User: The target is a thioredoxin-dependent peroxiredoxin, an enzyme that reduces peroxides. Where does this 72-residue minibinder sit on it?

Target sequence: MKIVTILKIGDKAPAFTLPDAAGATHKLSDYKGRQVVVYFYPKDDTPGCTTQAIDFTTARAKFKRAKTDIIGISADSMARHKKFETKHELGIILLSDEDKIAIKDFGCWVMKKLYGREYRGIERTTFLIDDKGKIKNIWHKVRVKNHVAEVLEAAKSS

Starting binder: FDPRKMSIRELLAELRRRVQGAREYKLRNGRSPLSDAEKEHLIEAIKEAAKRLPFGDEDNMETLAEMAAFLQ

Folding the sequences together gives this model.
Amino acid sequence: MKIVTILKIGDKAPAFTLPDAAGATHKLSDYKGRQVVVYFYPKDDTPGCTTQAIDFTTARAKFKRAKTDIIGISADSMARHKKFETKHELGIILLSDEDKIAIKDFGCWVMKKLYGREYRGIERTTFLIDDKGKIKNIWHKVRVKNHVAEVLEAAKSS
Amino acid sequence: FDPRKMSIRELLAELRRRVQGAREYKLRNGRSPLSDAEKEHLIEAIKEAAKRLPFGDEDNMETLAEMAAFLQ
Repeated sequence: MKIVTILKIGDKAPAFTLPDAAGATHKLSDYKGRQVVVYFYPKDDTPGCTTQAIDFTTARAKFKRAKTDIIGISADSMARHKKFETKHELGIILLSDEDKIAIKDFGCWVMKKLYGREYRGIERTTFLIDDKGKIKNIWHKVRVKNHVAEVLEAAKSS
Repeated sequence: FDPRKMSIRELLAELRRRVQGAREYKLRNGRSPLSDAEKEHLIEAIKEAAKRLPFGDEDNMETLAEMAAFLQ
């Protein structure tokens, strides 16, 4: 039986402990005292995922001024994240969730369809988590155009 | 190329090469290098690959889905 987690604004964000591309461990609790964007994306070095990562990287200084860190999560390995970061000079933290623990706990592992064929994959989803670890905003089924600007405006709001 | 005459491994590799090339061209030049007929051919090749992938190959299905989204 698969348990689908439905998170709402105001809920405590699920905990995670995941490695970045260099193998350094990041816990969600490390970000208490600051806001954090946690975005889930399907797969490194695909068109939409690349644009999203570059857009967040480009806006990084503005997020920093809003006391907001940026984390991307996918099921790609640390080695694939390293290649992706290097290829596009990404300046955000990408965490590897090969076992899909955080992906599932955040409710992002869903049934998808391509030309009538069903498969499980990551729904592109962005969470803005406040300085107390509670969900401030959720964007479901993200379309990449203008998305990072919307997230930044939410991060700047009280 | 003819997707029906290729192994699934060969077909995935060919799709990756062609879509990557088109993406890089579009980033550099602001427009797709692909005609409508070429897009249709690549989409049909993606459909063939999706039909032939082993059950449970979610990683390659995600790759195909992202390619299809780019071409549309």

Advisor: The site includes a loop and helix around target Pro42, Lys43, Thr46 and Pro47, and the strands and loops from target Lys112 to Arg124. The binder has three helices and makes most of its contacts through the third. All structures and outcomes here are computed predictions, and none comes from a laboratory measurement.

User: Call the best design so far the template, and compare each candidate with it. What happens with leucine in place of the binder's Lys47 and aspartate in place of its Pro54?

Advisor: The modelled interface deteriorates sharply. Position 47, in the second helix, still rests against target Tyr115, and loop position 54 keeps its backbone hydrogen bond to target Arg117. These contacts do not explain the drop, and neither swap can be blamed separately.

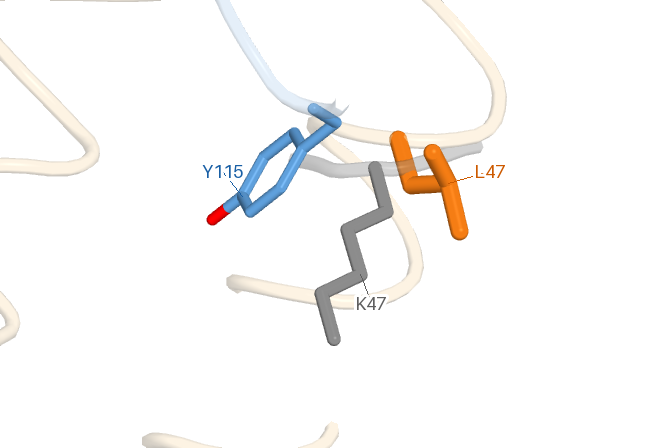
Leucine in place of Lys47 beside target Tyr115, with the old side chain gray, the new one orange and the target's residues blue. Only one of the repeated predictions is pictured each time, with dashes for its possible hydrogen bonds; the text follows the consensus of the predictions, so the two can differ.

User: How about lysine in place of Phe55?

Advisor: It scores about level with the template. Either side chain at this loop position only grazes target Arg117. Contacts shift elsewhere, including the loss of a salt bridge from binder Arg23 to target Asp45, with little net effect.

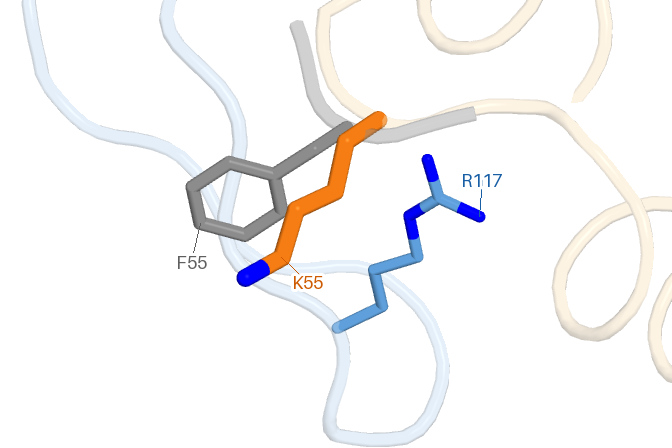
Lysine in place of Phe55, with target Arg117.

User: And glutamine in place of Thr63?

Advisor: The modelled interface holds steady. In the third helix, glutamine lies against target Lys43 as threonine does, so the longer polar side chain seems to add little. The starting design remains the template.

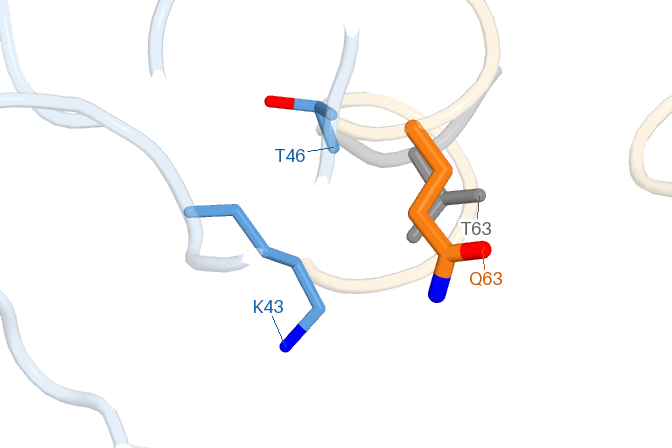
Glutamine in place of Thr63, with target Lys43 and Thr46.

User: What does glutamine in place of Glu66 do?

Advisor: The modelled interface improves, and this candidate becomes the template. The third-helix glutamate has a salt bridge to target Arg124 and a hydrogen bond to target Thr46. Glutamine hydrogen-bonds to that arginine and fits against target Pro42 and Thr46. Nearby, binder Glu58 gains a hydrogen bond to the backbone of target Arg120, while binder Glu62 loses two hydrogen bonds. A neutral amide may suit this spot because it costs less to shield from water than a charged group.

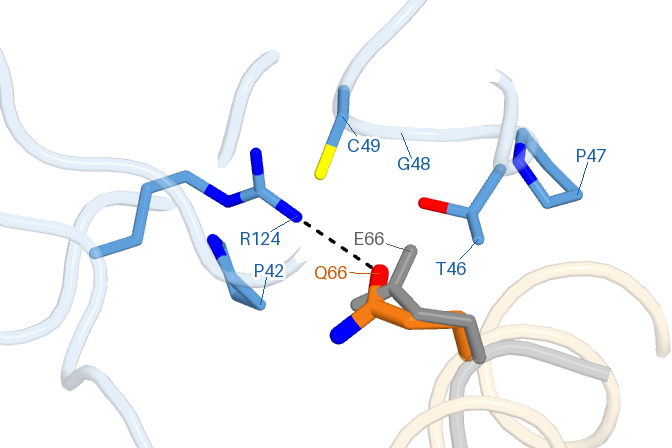
Glutamine in place of Glu66, with target Pro42, Thr46, Cys49 and Arg124 among the residues shown.

User: Take aspartate in place of Glu58 together with tryptophan in place of Met67.

Advisor: The pair scores above the template, and both third-helix swaps carry forward. Aspartate preserves glutamate's contacts with target Tyr119 and Arg120, including the hydrogen bond. Methionine has no consistent partner, whereas tryptophan lies against target Pro47. New hydrogen bonds also link binder Gln20 to the backbone of target Asp45, and binder Asp59 and Thr63 to target Lys43. Aromatic rings often pair well with proline, but the gain cannot be assigned to either swap alone.

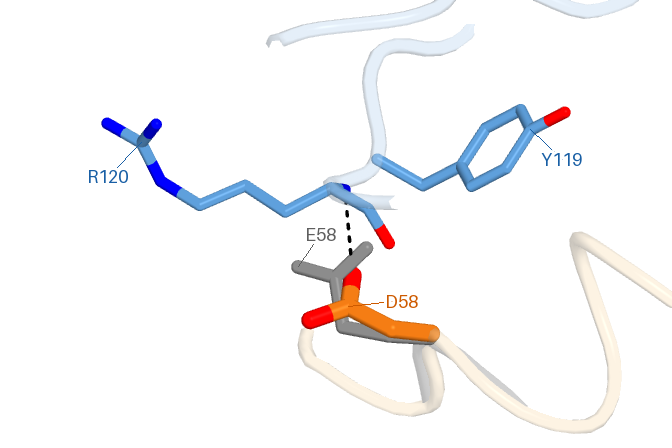
Aspartate in place of Glu58, with target Tyr119 and Arg120.

User: What about glutamate in place of Lys51?

Advisor: There is no appreciable change. This second-helix position hardly reaches target Arg117 with either residue, which may be why reversing its charge matters so little.

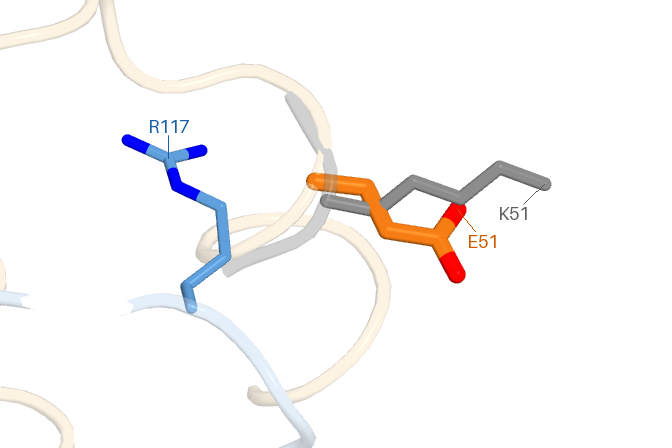
Glutamate in place of Lys51, with target Arg117.

User: Suppose there is lysine in place of Ala50 and arginine in place of Ala65.

Advisor: That candidate scores far below the template. In the template, Ala50 in the second helix hydrogen-bonds through its backbone to target Arg117, and Ala65 in the third sits against target Leu114. The candidate cannot be placed reliably on the target, so its contacts are unknown. Long, positive side chains might be crowded or repelled near target Lys112 and Arg117, though either swap or both could be responsible.

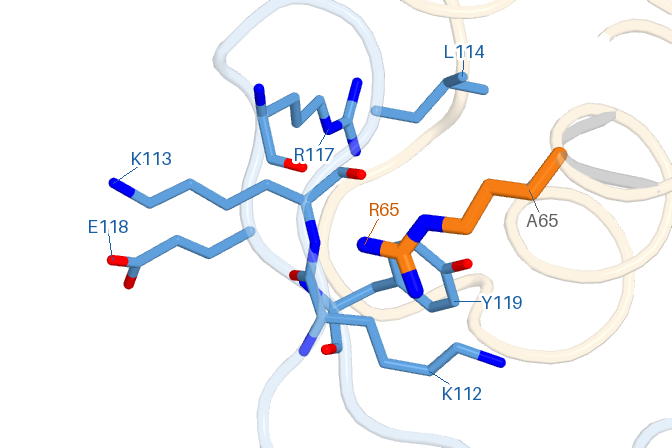
Arginine in place of Ala65, laid onto the earlier design's pose, with target residues including Lys112, Leu114, Arg117 and Tyr119.

User: How does isoleucine in place of Thr63 fare?

Advisor: It roughly matches the template. Threonine's hydrogen bond to target Lys43 gives way to nonpolar contact with the same lysine, which also loses its bond to the backbone of binder Asp59. Lysine offers both a charged tip and a hydrocarbon stem, so it can plausibly accommodate either neighbor.

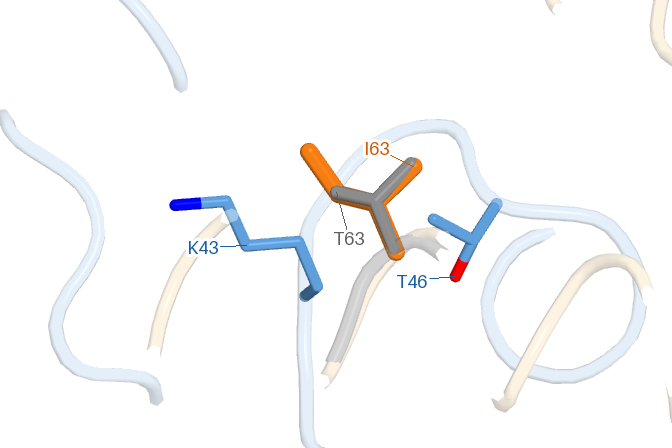
Isoleucine in place of Thr63, with target Lys43 and Thr46.

User: And methionine in place of Ala68?

Advisor: The modelled interface deteriorates. Alanine, late in the third helix, sits against target Tyr115, and methionine reaches target Leu114 as well. The added contact brings no benefit, perhaps because a small side chain lets the helix settle more comfortably against this part of the target.

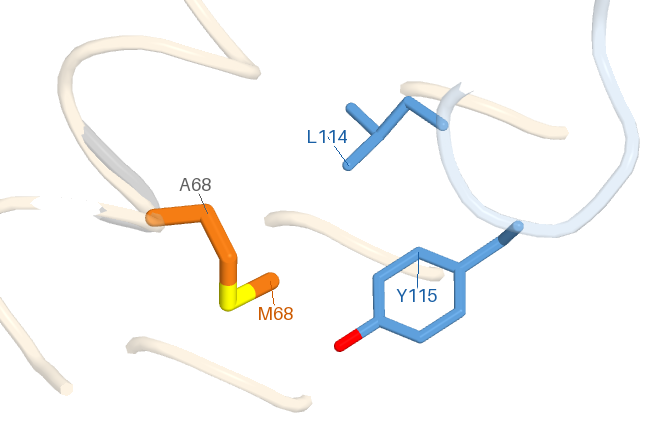
Methionine in place of Ala68, with target Leu114 and Tyr115.

User: What comes of tryptophan in place of Asp59?

Advisor: The candidate scores about the same as the template. Early in the third helix, aspartate forms a salt bridge with target Lys43. Tryptophan gives that up, keeps the backbone hydrogen bond, and spreads across target Lys43, Asp76 and Arg80. The broader contact may offset the lost charge pair.

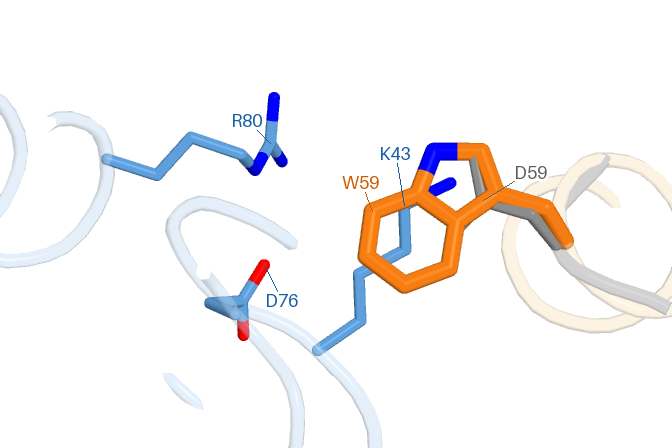
Tryptophan in place of Asp59, with target Lys43, Asp76 and Arg80.

User: And serine in place of Asp59?

Advisor: Again the result is essentially unchanged. Serine hydrogen-bonds to target Lys43 with no salt bridge. Since a small neutral residue also serves, the charge here appears dispensable, although the template keeps aspartate.

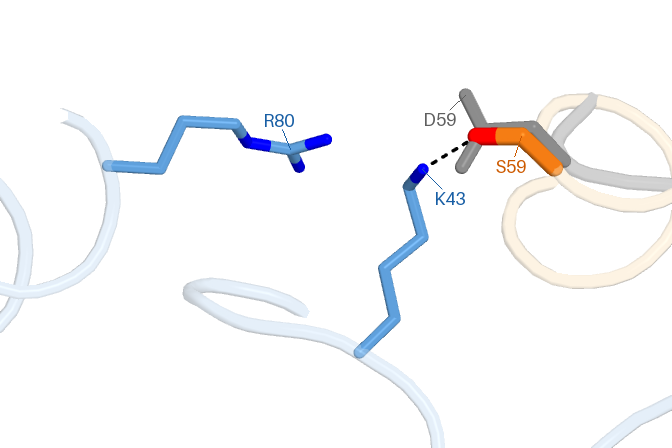
Serine in place of Asp59, with target Lys43 and Arg80.

User: Consider isoleucine in place of Gln20 with leucine in place of Glu62.

Advisor: The modelled interface deteriorates greatly. In the first helix, glutamine's hydrogen bond to the backbone of target Asp45 disappears, and isoleucine only brushes the surface. In the third, leucine retains contact with target Pro42 and Tyr119 and adds target Lys43, but loses glutamate's salt bridge to target Lys112. Hydrocarbon side chains cannot replace either polar link, a likely reason for the drop, though each swap's share is unknown.

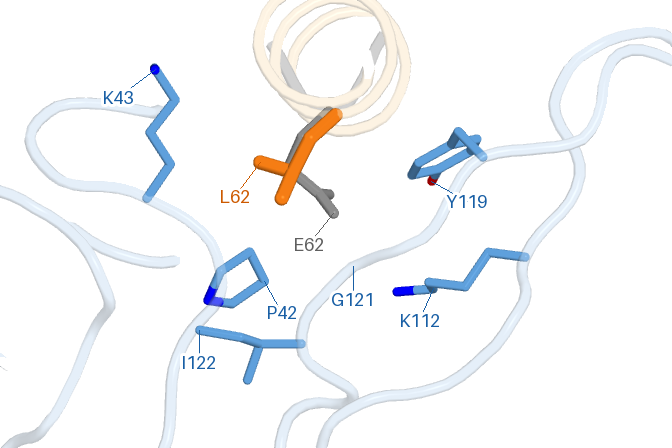
Leucine in place of Glu62, with target residues including Pro42, Lys43, Lys112 and Tyr119.

User: What happens with phenylalanine in place of Arg23?

Advisor: This candidate scores above the template and takes over that role. From the first helix, arginine touches target Pro47, while phenylalanine covers both that proline and target Thr50. A flat, nonpolar ring probably suits the proline ring and threonine's methyl group better than a flexible, charged side chain does.

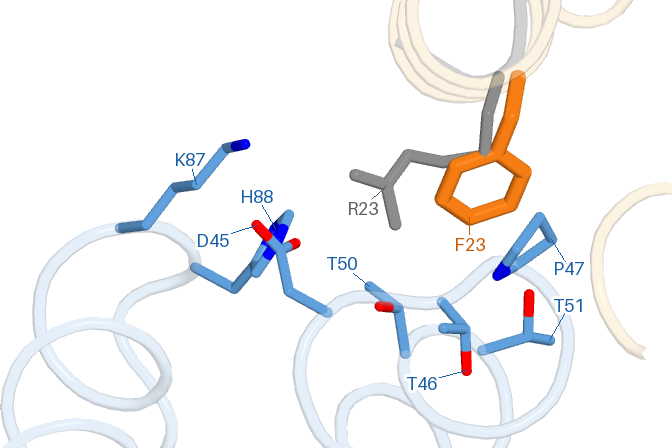
Phenylalanine in place of Arg23, with target Asp45, Pro47, Thr50 and Lys87 among the residues shown.

User: How about glutamate in place of Ile43?

Advisor: The modelled interface is about as good as before. Both residues, in the second helix, make only glancing contact with target Tyr115. Binder Ala68 loses its contact with that tyrosine at no evident cost.

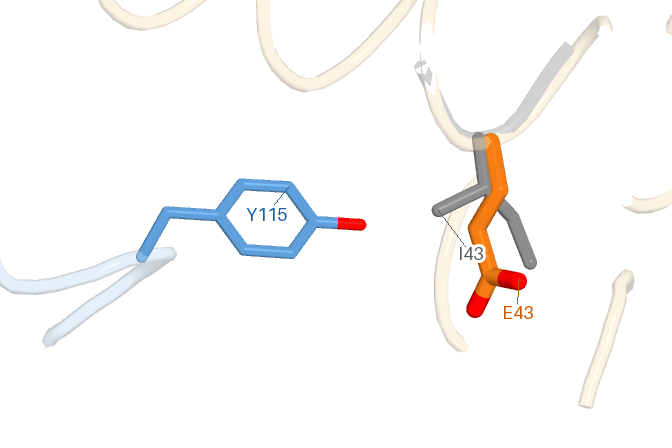
Glutamate in place of Ile43, with target Tyr115.

User: And valine in place of Leu53?

Advisor: It comes out about even with the template. This loop residue hydrogen-bonds to target Arg117 through its backbone, and the shorter side chain leaves that bond intact.

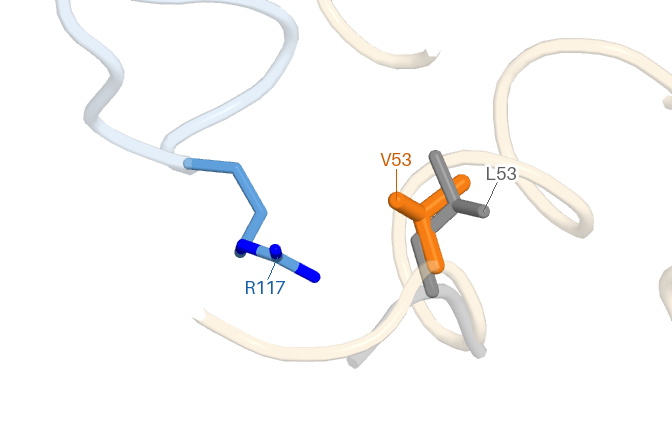
Valine in place of Leu53, with target Arg117.

User: What does isoleucine in place of Pro54 do?

Advisor: It makes little difference. Proline's backbone hydrogen bond to target Arg117 is lost, leaving isoleucine in only faint contact. Binder Ala50 and Leu53 still hold that arginine, which may be enough.

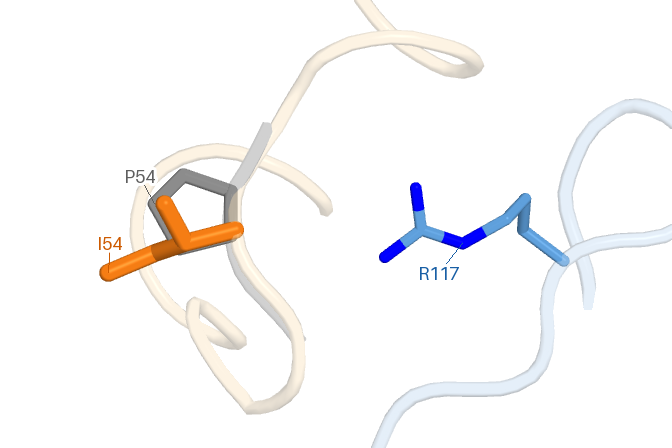
Isoleucine in place of Pro54, with target Arg117.

User: What about valine in place of Lys47?

Advisor: The candidate scores on a par with the template. Valine leans on target Tyr115 as lysine does, so that contact seems not to need a charge. With binder Lys47 and Pro54 each replaceable, the earlier drop may reflect leucine or aspartate specifically, or their combination, although the template has also changed since then.

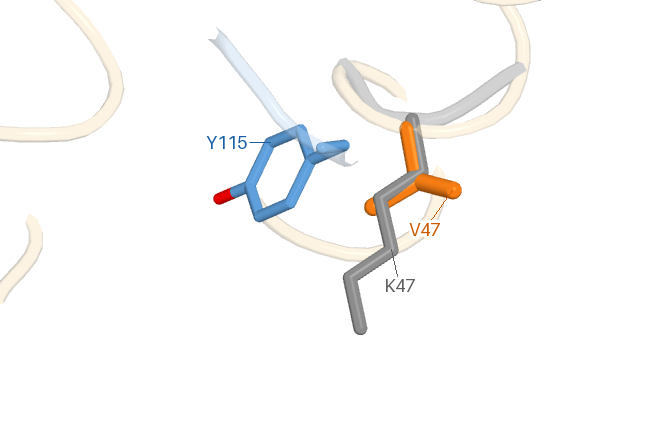
Valine in place of Lys47, with target Tyr115.

User: How does leucine in place of Ala65 fare?

Advisor: The modelled interface neither improves nor deteriorates noticeably. Leucine keeps the contact with target Leu114 and adds target Tyr119, while binder Ala68 loses touch with target Tyr115. There is evidently room for a larger nonpolar residue, so bulk at position 65 alone is a doubtful explanation for the earlier result with arginine.

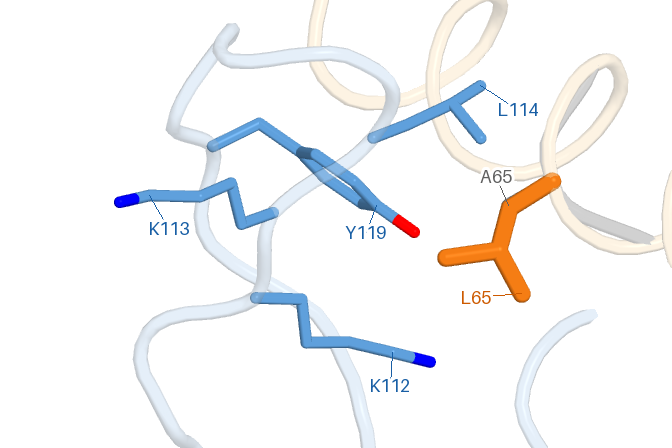
Leucine in place of Ala65, with target Lys112, Lys113, Leu114 and Tyr119.

User: And lysine in place of Ile43 together with tyrosine in place of Asp59?

Advisor: The pair scores close to the template. Binder position 43 still only skims target Tyr115. Tyrosine loses the salt bridge to target Lys43 but lies along that lysine, keeps the backbone hydrogen bond to it, and adds a hydrogen bond to target Arg80. Neither swap is kept.

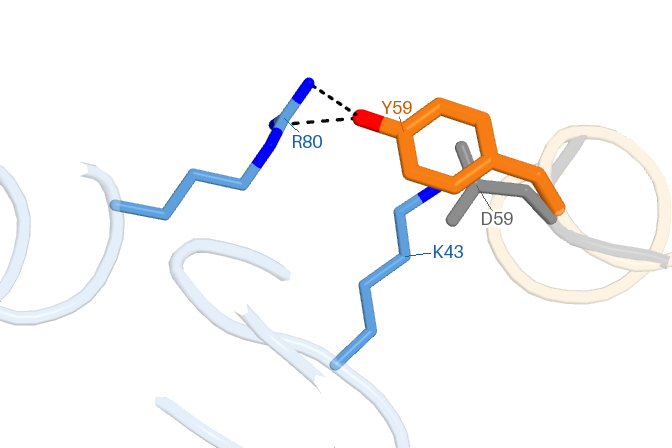
Tyrosine in place of Asp59, with target Lys43 and Arg80.

User: Which design is best overall?

Advisor: It is the one with phenylalanine in place of Arg23, aspartate in place of Glu58, glutamine in place of Glu66 and tryptophan in place of Met67. It scores far above the start, and its interface is predicted with confidence.

Final binder: FDPRKMSIRELLAELRRRVQGAFEYKLRNGRSPLSDAEKEHLIEAIKEAAKRLPFGDDDNMETLAQWAAFLQ

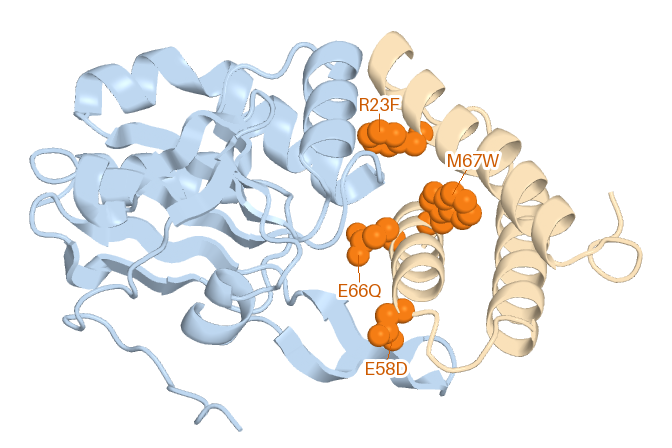
The whole final complex, with the target pale blue, the binder pale orange and the side chains that differ from the start as orange spheres.

User: What does this target want from a binder?

Advisor: The predictions favor aromatic cover for target Pro47, supplied by binder Phe23, Trp67 and Phe70. The evidence is clearest for Phe23, since Trp67 arrives together with Asp58 and Phe70 is never varied. At binder position 66, they favor neutral glutamine over glutamate beside target Pro42, Thr46 and Arg124.

They also favor keeping the polar pair of binder Gln20 and Glu62, which reach target Asp45 and Lys112. Binder Met61, Ala65 and Ala68 provide a nonpolar face for target Leu114, Tyr115 and Tyr119, with room for leucine at 65 but a preference for alanine over methionine at 68. Target Arg117 is held largely by the binder's backbone at positions 50, 53 and 54. Binder positions 43, 51, 53, 55, 59 and 63 accept the alternatives tried, without predicted gain.

Besides methionine at 68, the predictions argue against three combinations: leucine at 47 with aspartate at 54, positive side chains at both 50 and 65, and nonpolar ones at both 20 and 62.